User: My target is a SnoaL-like domain-containing protein from Colletotrichum: MKLNISSISAGLAILASMPAQAATYCPPRPASPTEQRQIFQEFYQKLYVDINATQAMLDHAAEDYIQHNPYALSGRDNSIQALSFVTPETVKFNVTFSGIDGDLAFVYLRMDVAGTPRPNAVVDLFRFNGSCVQEHWDVMQERPDNATNPLDMW

My starting nanobody, numbered sequentially along the chain, is: QVQLVESGGGSVQPGGSLRLSCVVSGYTSNIIIMGWFRQVPGKGLEWVSGIFVRENSAYYADSVKGRFTISQDNAKNTVYLQMNSLKPEDTAMYYCAALVYDEDRGGFYNYWGKGTQVTVSS

Predicted complex (target, then binder):
């Protein structure tokens, strides 16, 4: 999201000498469906396109983030730790579908991890609480070498 | 299960050097990446460096590029972080970490050491 300098100056003129405050979306604020879609697009950009999981979580995730991945604990700091190895050098994401319906955003993607032989299909689900990403689930399935279905999973 | 034990931390003056070691034990054949992370009290965990174990290729955070070198010695099951030109900003608890792929469960797992303190001050 690009902030209008005049808007920042109007609200934060005394504090604006350096640096412009980065937008953070937690604690939660009321957000319309249109606003949530825009916030989700920012989160999506940071996480899946820039592959900067730490910044995505710092800007968008609740401090008490609820995590359902069986290998990570709840809490934003714990999810940042679990995502520590996700970088442009280690992971490639190719998103097939994404969207948001009500408070629930979804992303369906192919994940390639450097140093592993087979890609994974991944579904990430995120529940918004107003402006804030509050809760996450995922599932993952590796593409087997001998798949019965010749179509890709993505 | 993978176990990681760090050593080599200590106090040095600015401009000094330290070499951290991380001894790796347990089921090491599925380790994809070994990495170093650091944490200043009251701040979040910061990634420092990683090495792809099979490819033996290293990568670094911009803040340490040119000053730190990650390497591995497979005969000793040890990963090193050579830290040169140390600055007060490098003061932190340093953690060794491993990214593991578990084929049986189909997932990726992080394993962490307990950390070793590095202090850079006059």
């Amino acid at each position: 999201m690009k902030l209008n300098i005049s808007s920042i100056s109007a609200g934060l003129a005394i504090l604006a000498s350096m640096p412009a405050q980065a937008a953070t979306y937690c604690p939660p604020r009321p957000a319309s469906p249109t606003e949530q879609r825009q916030i989700f697009q920012e989160f999506y950009q940071k996480l899946y396109v820039d592959i900067n999981a730490t910044q995505a979580m710092l800007d968008h995730a609740a401090e008490d983030y609820i995590q359902h991945n069986p290998y990570a604990l709840s809490g934003r700091d714990n999810s940042i730790q679990a995502l520590s190895f996700v970088t442009p050098e280690t992971v490639k994401f190719n998103v097939t579908f994404s969207g948001i319906d009500g408070d629930l955003a979804f992303v369906y993607l192919r994940m390639d991890v450097a140093g592993t032989p087979r890609p994974n299909a991944v579904v990430d689900l995120f529940r918004f609480n107003g402006s804030c990403v509050q809760e996450h689930w995922d599932v993952m399935q590796e593409r087997p070498d001998n798949a019965t279905n010749p179509l890709d999973m993505w | 299960q993978v176990q990681l034990v760090e050593s080599g931390g200590g106090s040095v003056q600015p401009g000094g050097s330290l070499r951290l070691s991380c001894v790796v034990s347990g089921y090491t054949s599925n380790i994809i990446i070994m990495g170093w992370f650091r944490q200043v009290p009251g701040k979040g965990l910061e990634w420092v460096s990683g090495i792809f174990v099979r490819e033996n290729s290293a990568y670094y955070a911009d803040s340490v590029k040119g000053r730190f070198t990650i390497s591995q010695d497979n005969a000793k099951n040890t990963v090193y972080l050579q830290m040169n030109s140390l600055k007060p900003e490098d003061t932190a608890m340093y953690y060794c970490a491993a990214l593991v792929y578990d084929e049986d469960r189909g997932g990726f797992y992080n394993y962490w050491g307990k950390g070793t303190q590095v202090t850079v001050s006059s």

How does it sit?

Model: All structures and binding effects here are computed by a model, not measured. The binder's Ile33, Phe37, Ala97, Leu99 and Asn110 gather around Phe85, in a target loop. Further contacts from CDR3 reach the target's Tyr71 and strand residues, including Met111, Val113, Arg118, Met140 and Glu142, while CDR2 lies against Glu89, Thr90 and Ala114. Each trial modifies the reference, meaning the best design so far.

User: The binder's Leu99, in CDR3, rests against the target's Phe85. Predict the consequence of L99E for target engagement.

Model: Probably far weaker engagement. The model cannot place the variant reliably, likely because a charged carboxylate is costly to bury beside an aromatic ring. The reference stays.

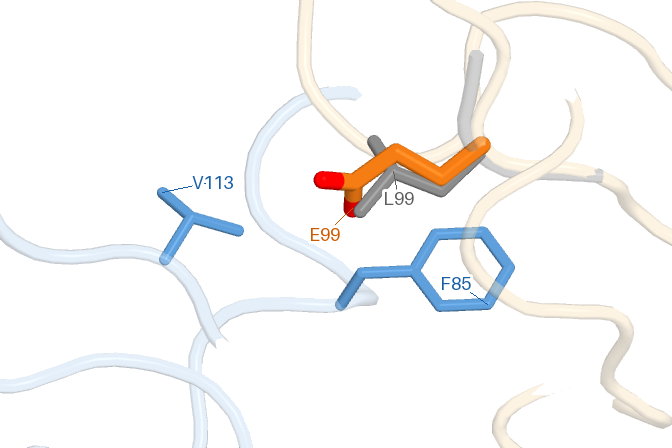
L99E overlaid on the reference pose near Phe85 and Val113, with the old side chain gray, the new one orange and target residues blue. In every panel, a dashed line is a polar contact in that particular model; the discussion ignores those that don't recur across predictions.

User: Arg54 in CDR2 grazes the target's Gly115, and Ala98 in CDR3 grazes Phe85. How's binding affected by R54G with A98I?

Model: It isn't, really, in the prediction. The pose shifts, Gly54 has no lasting contact, and Ile98 still only brushes Phe85. Both positions seem peripheral, and neither change is kept.

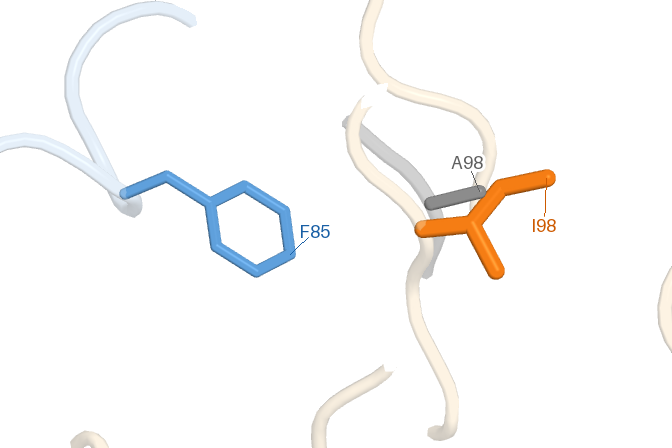
A98I beside the target's Phe85.

User: Gly106 in CDR3 lightly touches the target's Asn120 and Met140. Assess whether G106A damages binding.

Model: It does; predicted binding suffers badly, and no dependable pose emerges. The loop may need a backbone shape that only glycine adopts easily, or may lack room for a methyl group. Gly106 stays.

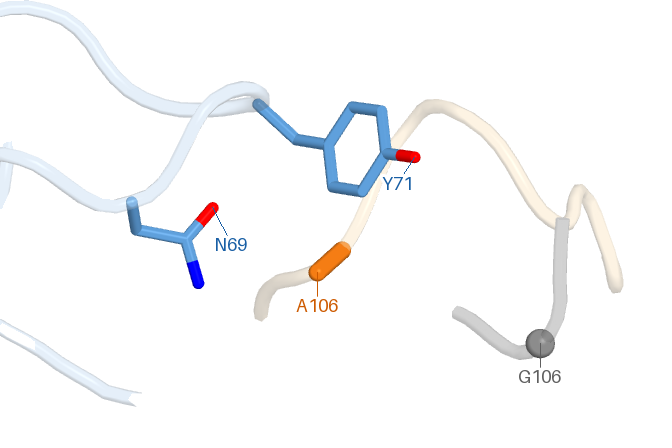
G106A overlaid on the reference pose, with the target's Asn69 and Tyr71.

User: In CDR3, Phe108 lies against the target's Met111, Val113, Thr116 and Met140. Asn110 hydrogen-bonds to the backbone of Gln81 and Ala82 and touches Phe85. Characterise the binding outcome of F108Q with N110R.

Model: Severely impaired binding is predicted, with no trustworthy placement, so both are dropped. Glutamine would suit that greasy patch poorly, and arginine may be too long for asparagine's hydrogen bonds, but either could be responsible.

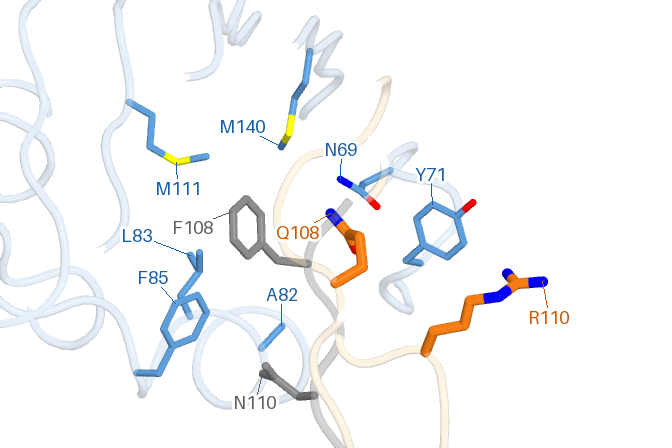
F108Q and N110R among target residues including Ala82, Phe85, Met111 and Met140.

User: Ile33 in CDR1 contacts the target's Phe85 and Thr90, and Ala97 in CDR3 also meets Phe85. Should I expect I33G with A97Y to boost binding?

Model: No, expect a steep decline. The model finds no convincing complex. Glycine may leave a gap on one side of Phe85 while tyrosine crowds another, though their effects cannot be separated. The reference stands.

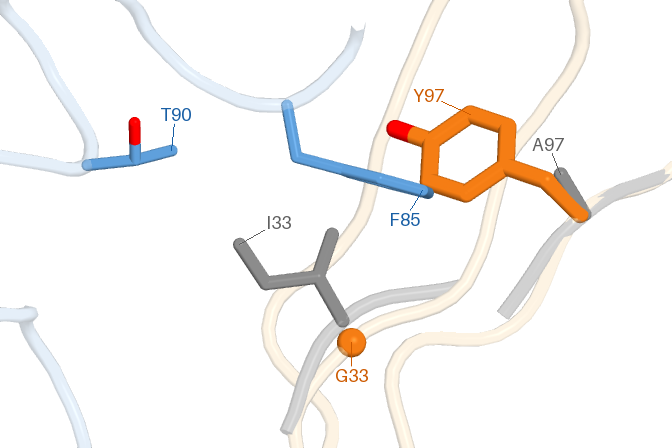
I33G and A97Y overlaid on the reference pose, near the target's Phe85 and Thr90.

User: Tyr109 in CDR3 leans on the target's Tyr71 and hydrogen-bonds to it. Briefly: Y109I and binding?

Model: It improves predicted binding, and this variant becomes the reference. Ile109 keeps the nonpolar contact without the hydrogen bond. The pose shifts, and the binder's Glu103 loses its salt bridge to Arg118. Those losses don't explain a gain; perhaps the smaller side chain lets the loop settle better.

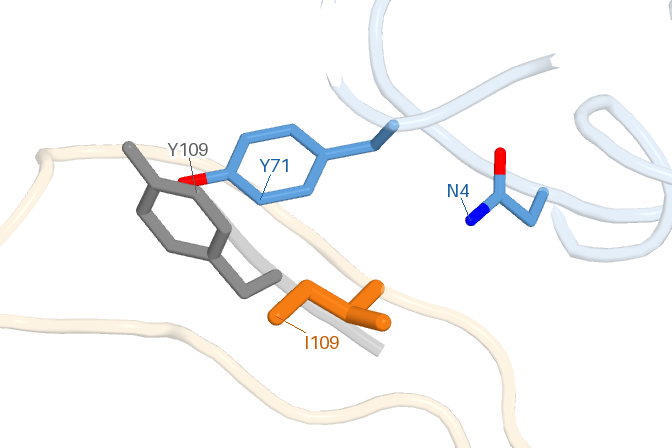
Y109I with the target's Asn4 and Tyr71.

User: In CDR3, Tyr101 hydrogen-bonds to the target's Glu142, and Gly107 skims Tyr71. Predict the consequence of Y101R with G107A for engagement.

Model: Probably stronger engagement, so both join the reference. Arg101 forms a salt bridge with Glu142, and Ala107 sits properly against Tyr71. Charge pairing and added nonpolar contact could each help. The gain comes even though the binder's Glu103 ends up near the like-charged Glu142 in the shifted pose.

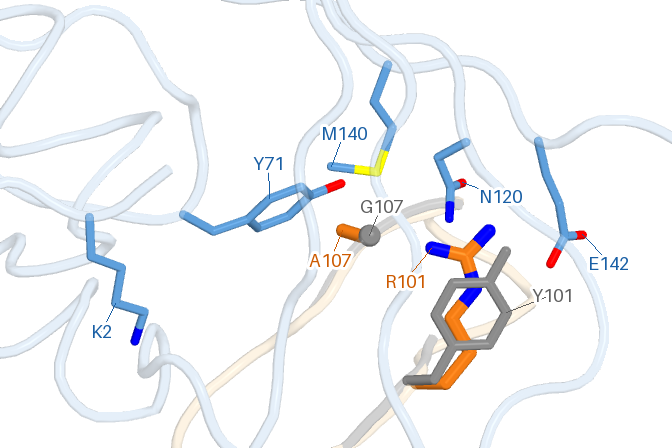
Y101R and G107A with target residues including Tyr71 and Glu142.

User: Ile32 in CDR1 rests on the target's Gly115 and Thr116, and Phe108 now meets Met111, Val113 and Met140. How's binding affected by I32L with F108W?

Model: Negatively, by the prediction, so neither is kept. Leu32 retains only Thr116, and Trp108 only Val113. Both remain hydrophobic, which suggests that shape matters at one or both sites.

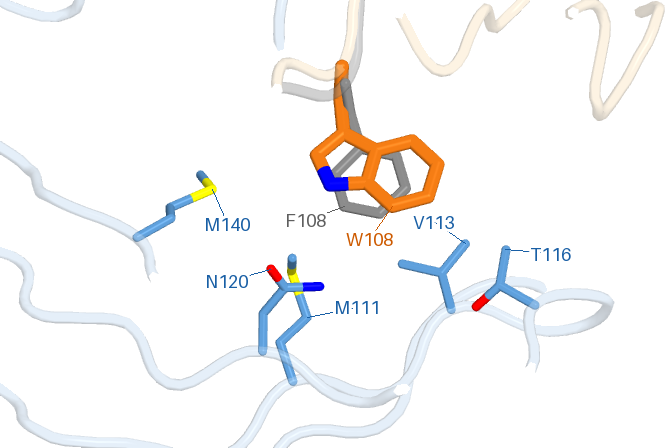
F108W with the target's Met111, Val113, Thr116 and Met140.

User: Gly35 in CDR1 just reaches the target's Phe85, which Ala97 contacts more fully. Assess whether G35R with A97K damages binding.

Model: It does; modelled binding suffers greatly, and the binder has no reliable position. Long, positively charged side chains probably fit badly in the tight, nonpolar space around Phe85. Both are discarded.

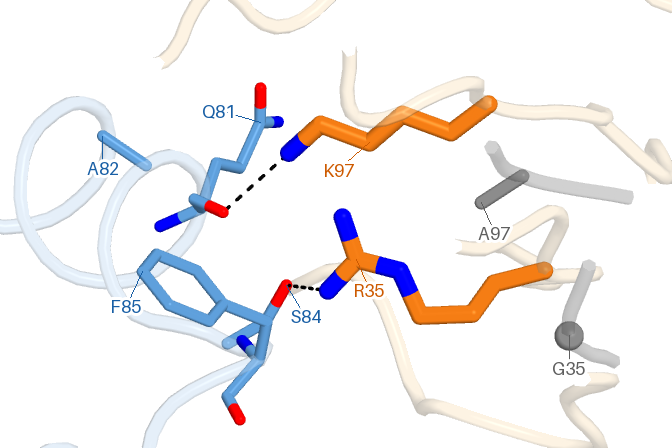
G35R and A97K near the target's Gln81, Ala82, Ser84 and Phe85.

User: Gly35 still brushes Phe85, and Asn110 touches that ring while bonding to the target backbone at Gln81 and Ala82. Characterise the binding outcome of G35Q with N110R.

Model: Heavily impaired binding is expected, again without a credible pose, and the reference holds. Crowding near Phe85 or lost backbone bonds could explain it. Both trials with Arg110 fare badly, but each includes another change.

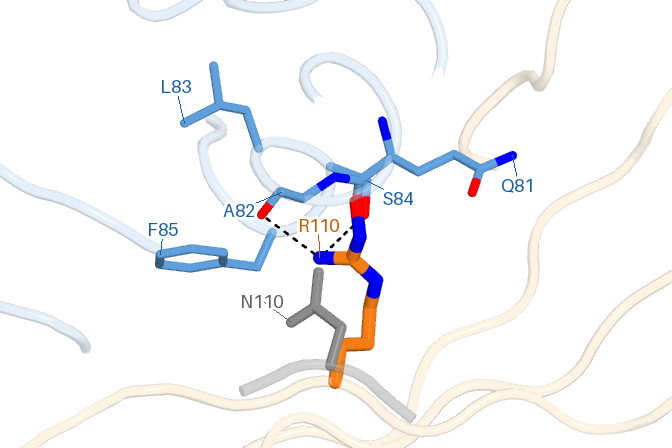
N110R beside the target's stretch from Gln81 to Phe85.

User: Phe52 in CDR2 lies on the target's Thr90 and Ala114, and Ala97 on Phe85. Should I expect F52L with A97I to boost binding?

Model: No, expect a decline; neither is carried forward. Leu52 keeps only Ala114, and Ile97 merely grazes Ser84. The binder's Ile33 and Phe37 also lose Phe85, and Asn110 loses its bond to Ala82. New contacts, from Leu45 to the target's Ile80, Asn110 to Ser84 and Trp112 to the Gln81 backbone, evidently don't compensate. Extra bulk at 97 may be displacing Phe85.

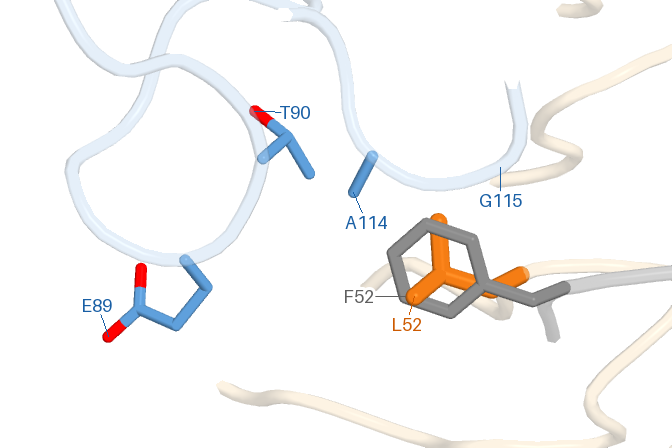
F52L with the target's Glu89, Thr90, Ala114 and Gly115.

User: Phe52 again starts on Thr90 and Ala114, and Ala98 at the edge of Phe85. Briefly: F52I with A98I and binding?

Model: The pair improves it in the model and enters the reference. Ile52 touches only Ala114, and Ile98 still just brushes Phe85, so the contacts don't explain the gain. A98I earlier belonged to a neutral pair, but that doesn't isolate either change. An aromatic ring at 52 does appear dispensable.

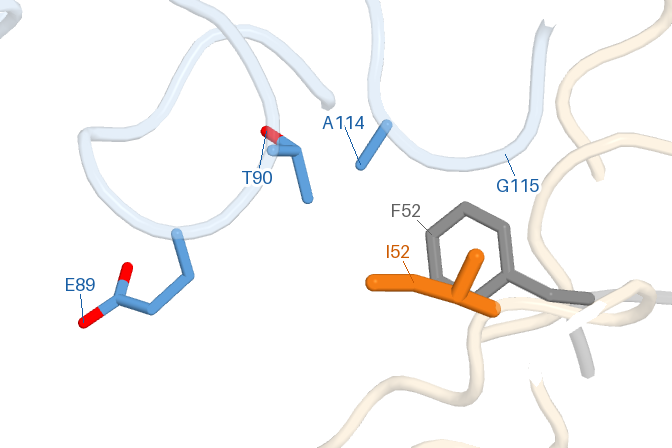
F52I with the target's Glu89, Thr90, Ala114 and Gly115.

User: Glu55 in CDR2 hydrogen-bonds to the backbone of the target's Gly115. Predict the consequence of E55L for engagement.

Model: Probably no change in engagement. Leu55 cannot make that bond and only skims Gly115. The bond may be worth little because water competes for it. Glu55 stays.

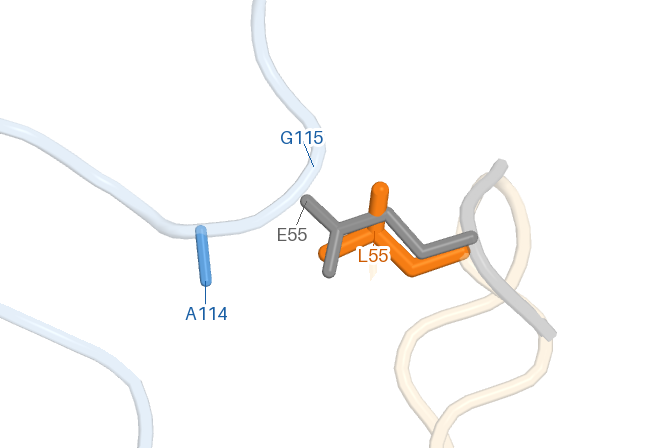
E55L near the target's Ala114 and Gly115.

User: Leu99 contacts the target's Phe85, and Phe108 covers Met111, Val113, Thr116 and Met140. How's binding affected by L99P with F108Y?

Model: Very negatively, the model predicts, and it settles on no clear pose. Proline could distort CDR3 and remove cover from Phe85, while tyrosine could push a hydroxyl into a nonpolar patch. Either might suffice, and neither is kept.

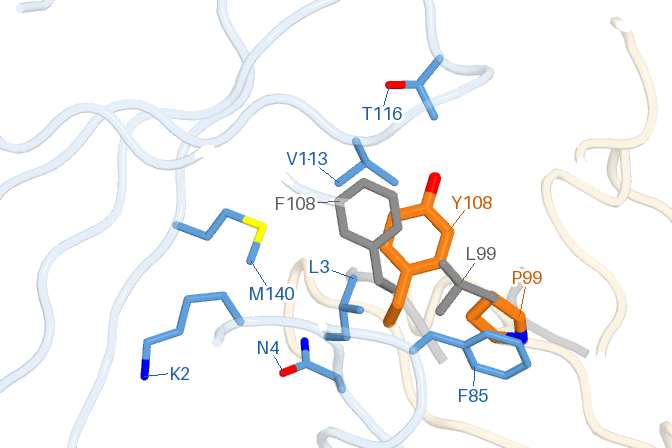
L99P and F108Y overlaid on the reference pose, with the target's Phe85, Val113, Thr116 and Met140.

User: Gly35 has only its glancing contact with the target's Phe85. Assess whether G35F alone damages binding.

Model: It does; computed binding suffers, so Gly35 stays. Phe35 gains contact with Phe85, but the pose shifts and the binder's Ile33, Phe37 and Ala97 all lose theirs. Glycine probably leaves the space that the target's ring occupies, which also fits the trials with arginine and glutamine here.

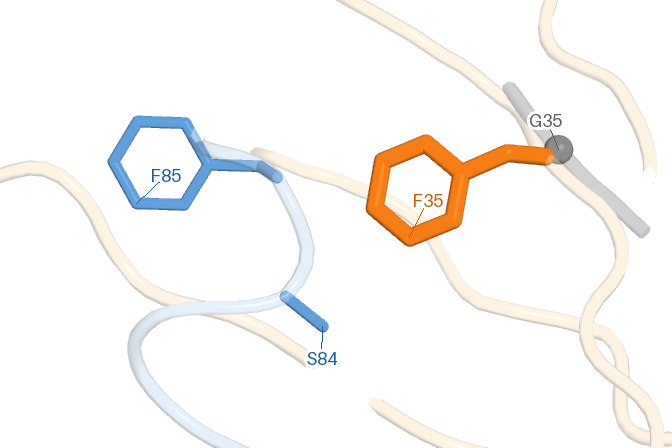
G35F with the target's Ser84 and Phe85.

User: Ile32 lies against the target's Gly115 and Thr116. Characterise the binding outcome of I32V.

Model: Essentially unchanged binding is predicted, and the reference keeps Ile32. Val32 preserves both contacts, perhaps because it shares isoleucine's branching near the backbone. Leucine lacks that branching and lost Gly115 in its paired trial.

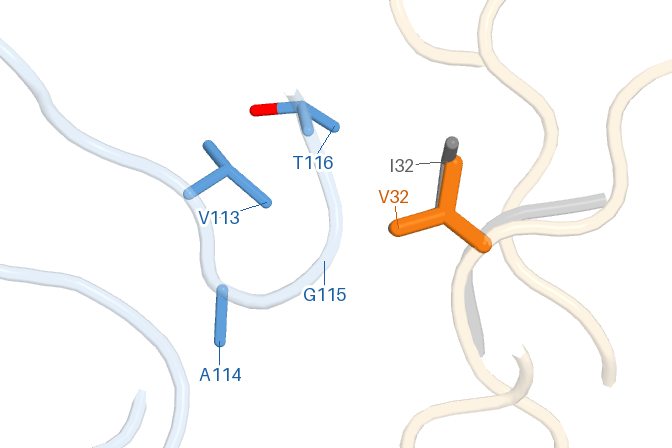
I32V beside the target's stretch from Val113 to Thr116.

User: Phe108 sits on the target's Met111, Val113, Thr116 and Met140. Should I expect F108L to boost binding?

Model: No, expect a decline, so Phe108 stays. The pose shifts, and Leu108 only grazes Met111 and Val113. Leucine seems too small to span the patch. Together with the paired trials using glutamine, tryptophan and tyrosine, this suggests that phenylalanine's size and nonpolar ring both suit it.

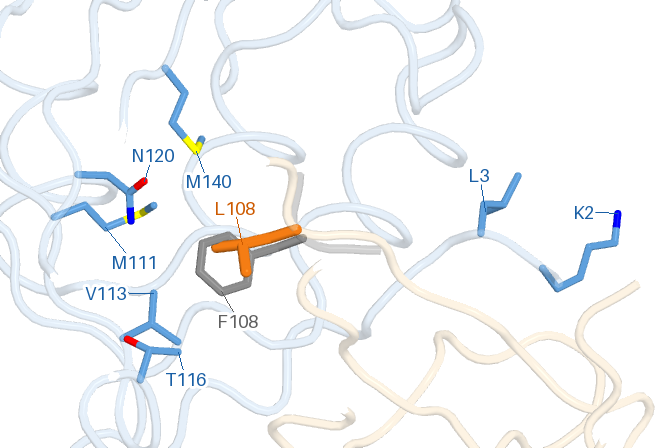
F108L with target residues including Met111, Val113, Thr116 and Met140.

User: Which design comes out best overall?

Model: The one carrying F52I, A98I, Y101R, G107A and Y109I: QVQLVESGGGSVQPGGSLRLSCVVSGYTSNIIIMGWFRQVPGKGLEWVSGIIVRENSAYYADSVKGRFTISQDNAKNTVYLQMNSLKPEDTAMYYCAILVRDEDRGAFINYWGKGTQVTVSS

Its predicted binding is far better than the starting design's, and its interface is modelled with confidence. In it, the binder's Arg105 also touches Tyr71, and Glu103 again pairs with Arg118 while remaining close to Glu142.

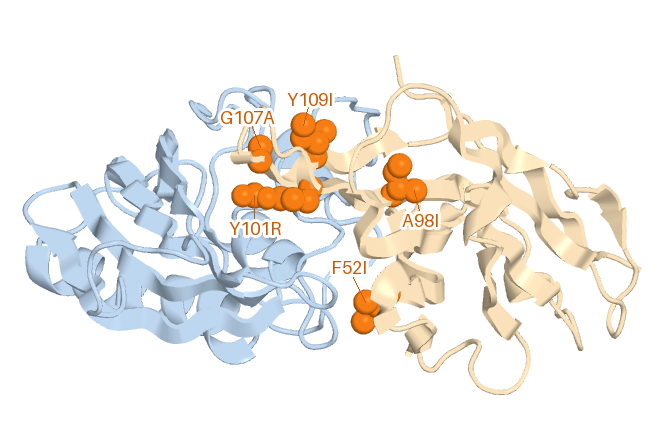
The whole final complex, with the target pale blue, the binder pale orange and side chains that differ from the start as orange spheres.

User: What does this target want from a binder?

Model: The predictions favor a snug, largely nonpolar pocket for the target's Phe85, lined by the binder's Ile33, Phe37, Ala97 and Leu99, with Gly35 leaving room and Asn110 bonding to the nearby target backbone. They also favor phenylalanine at 108, across Met111, Val113, Thr116 and Met140, and glycine at 106.

Around that core, the favored design puts compact nonpolar residues at 107 and 109 near Tyr71, arginine at 101 opposite Glu142, and isoleucine at 52 and 98, although only Y109I was tested alone. Position 32 accepts isoleucine or valine, and 54 and 55 appear tolerant.

The predictions argue against charge or added bulk around Phe85, a side chain at 106, and replacing Phe108, even with another hydrophobic residue.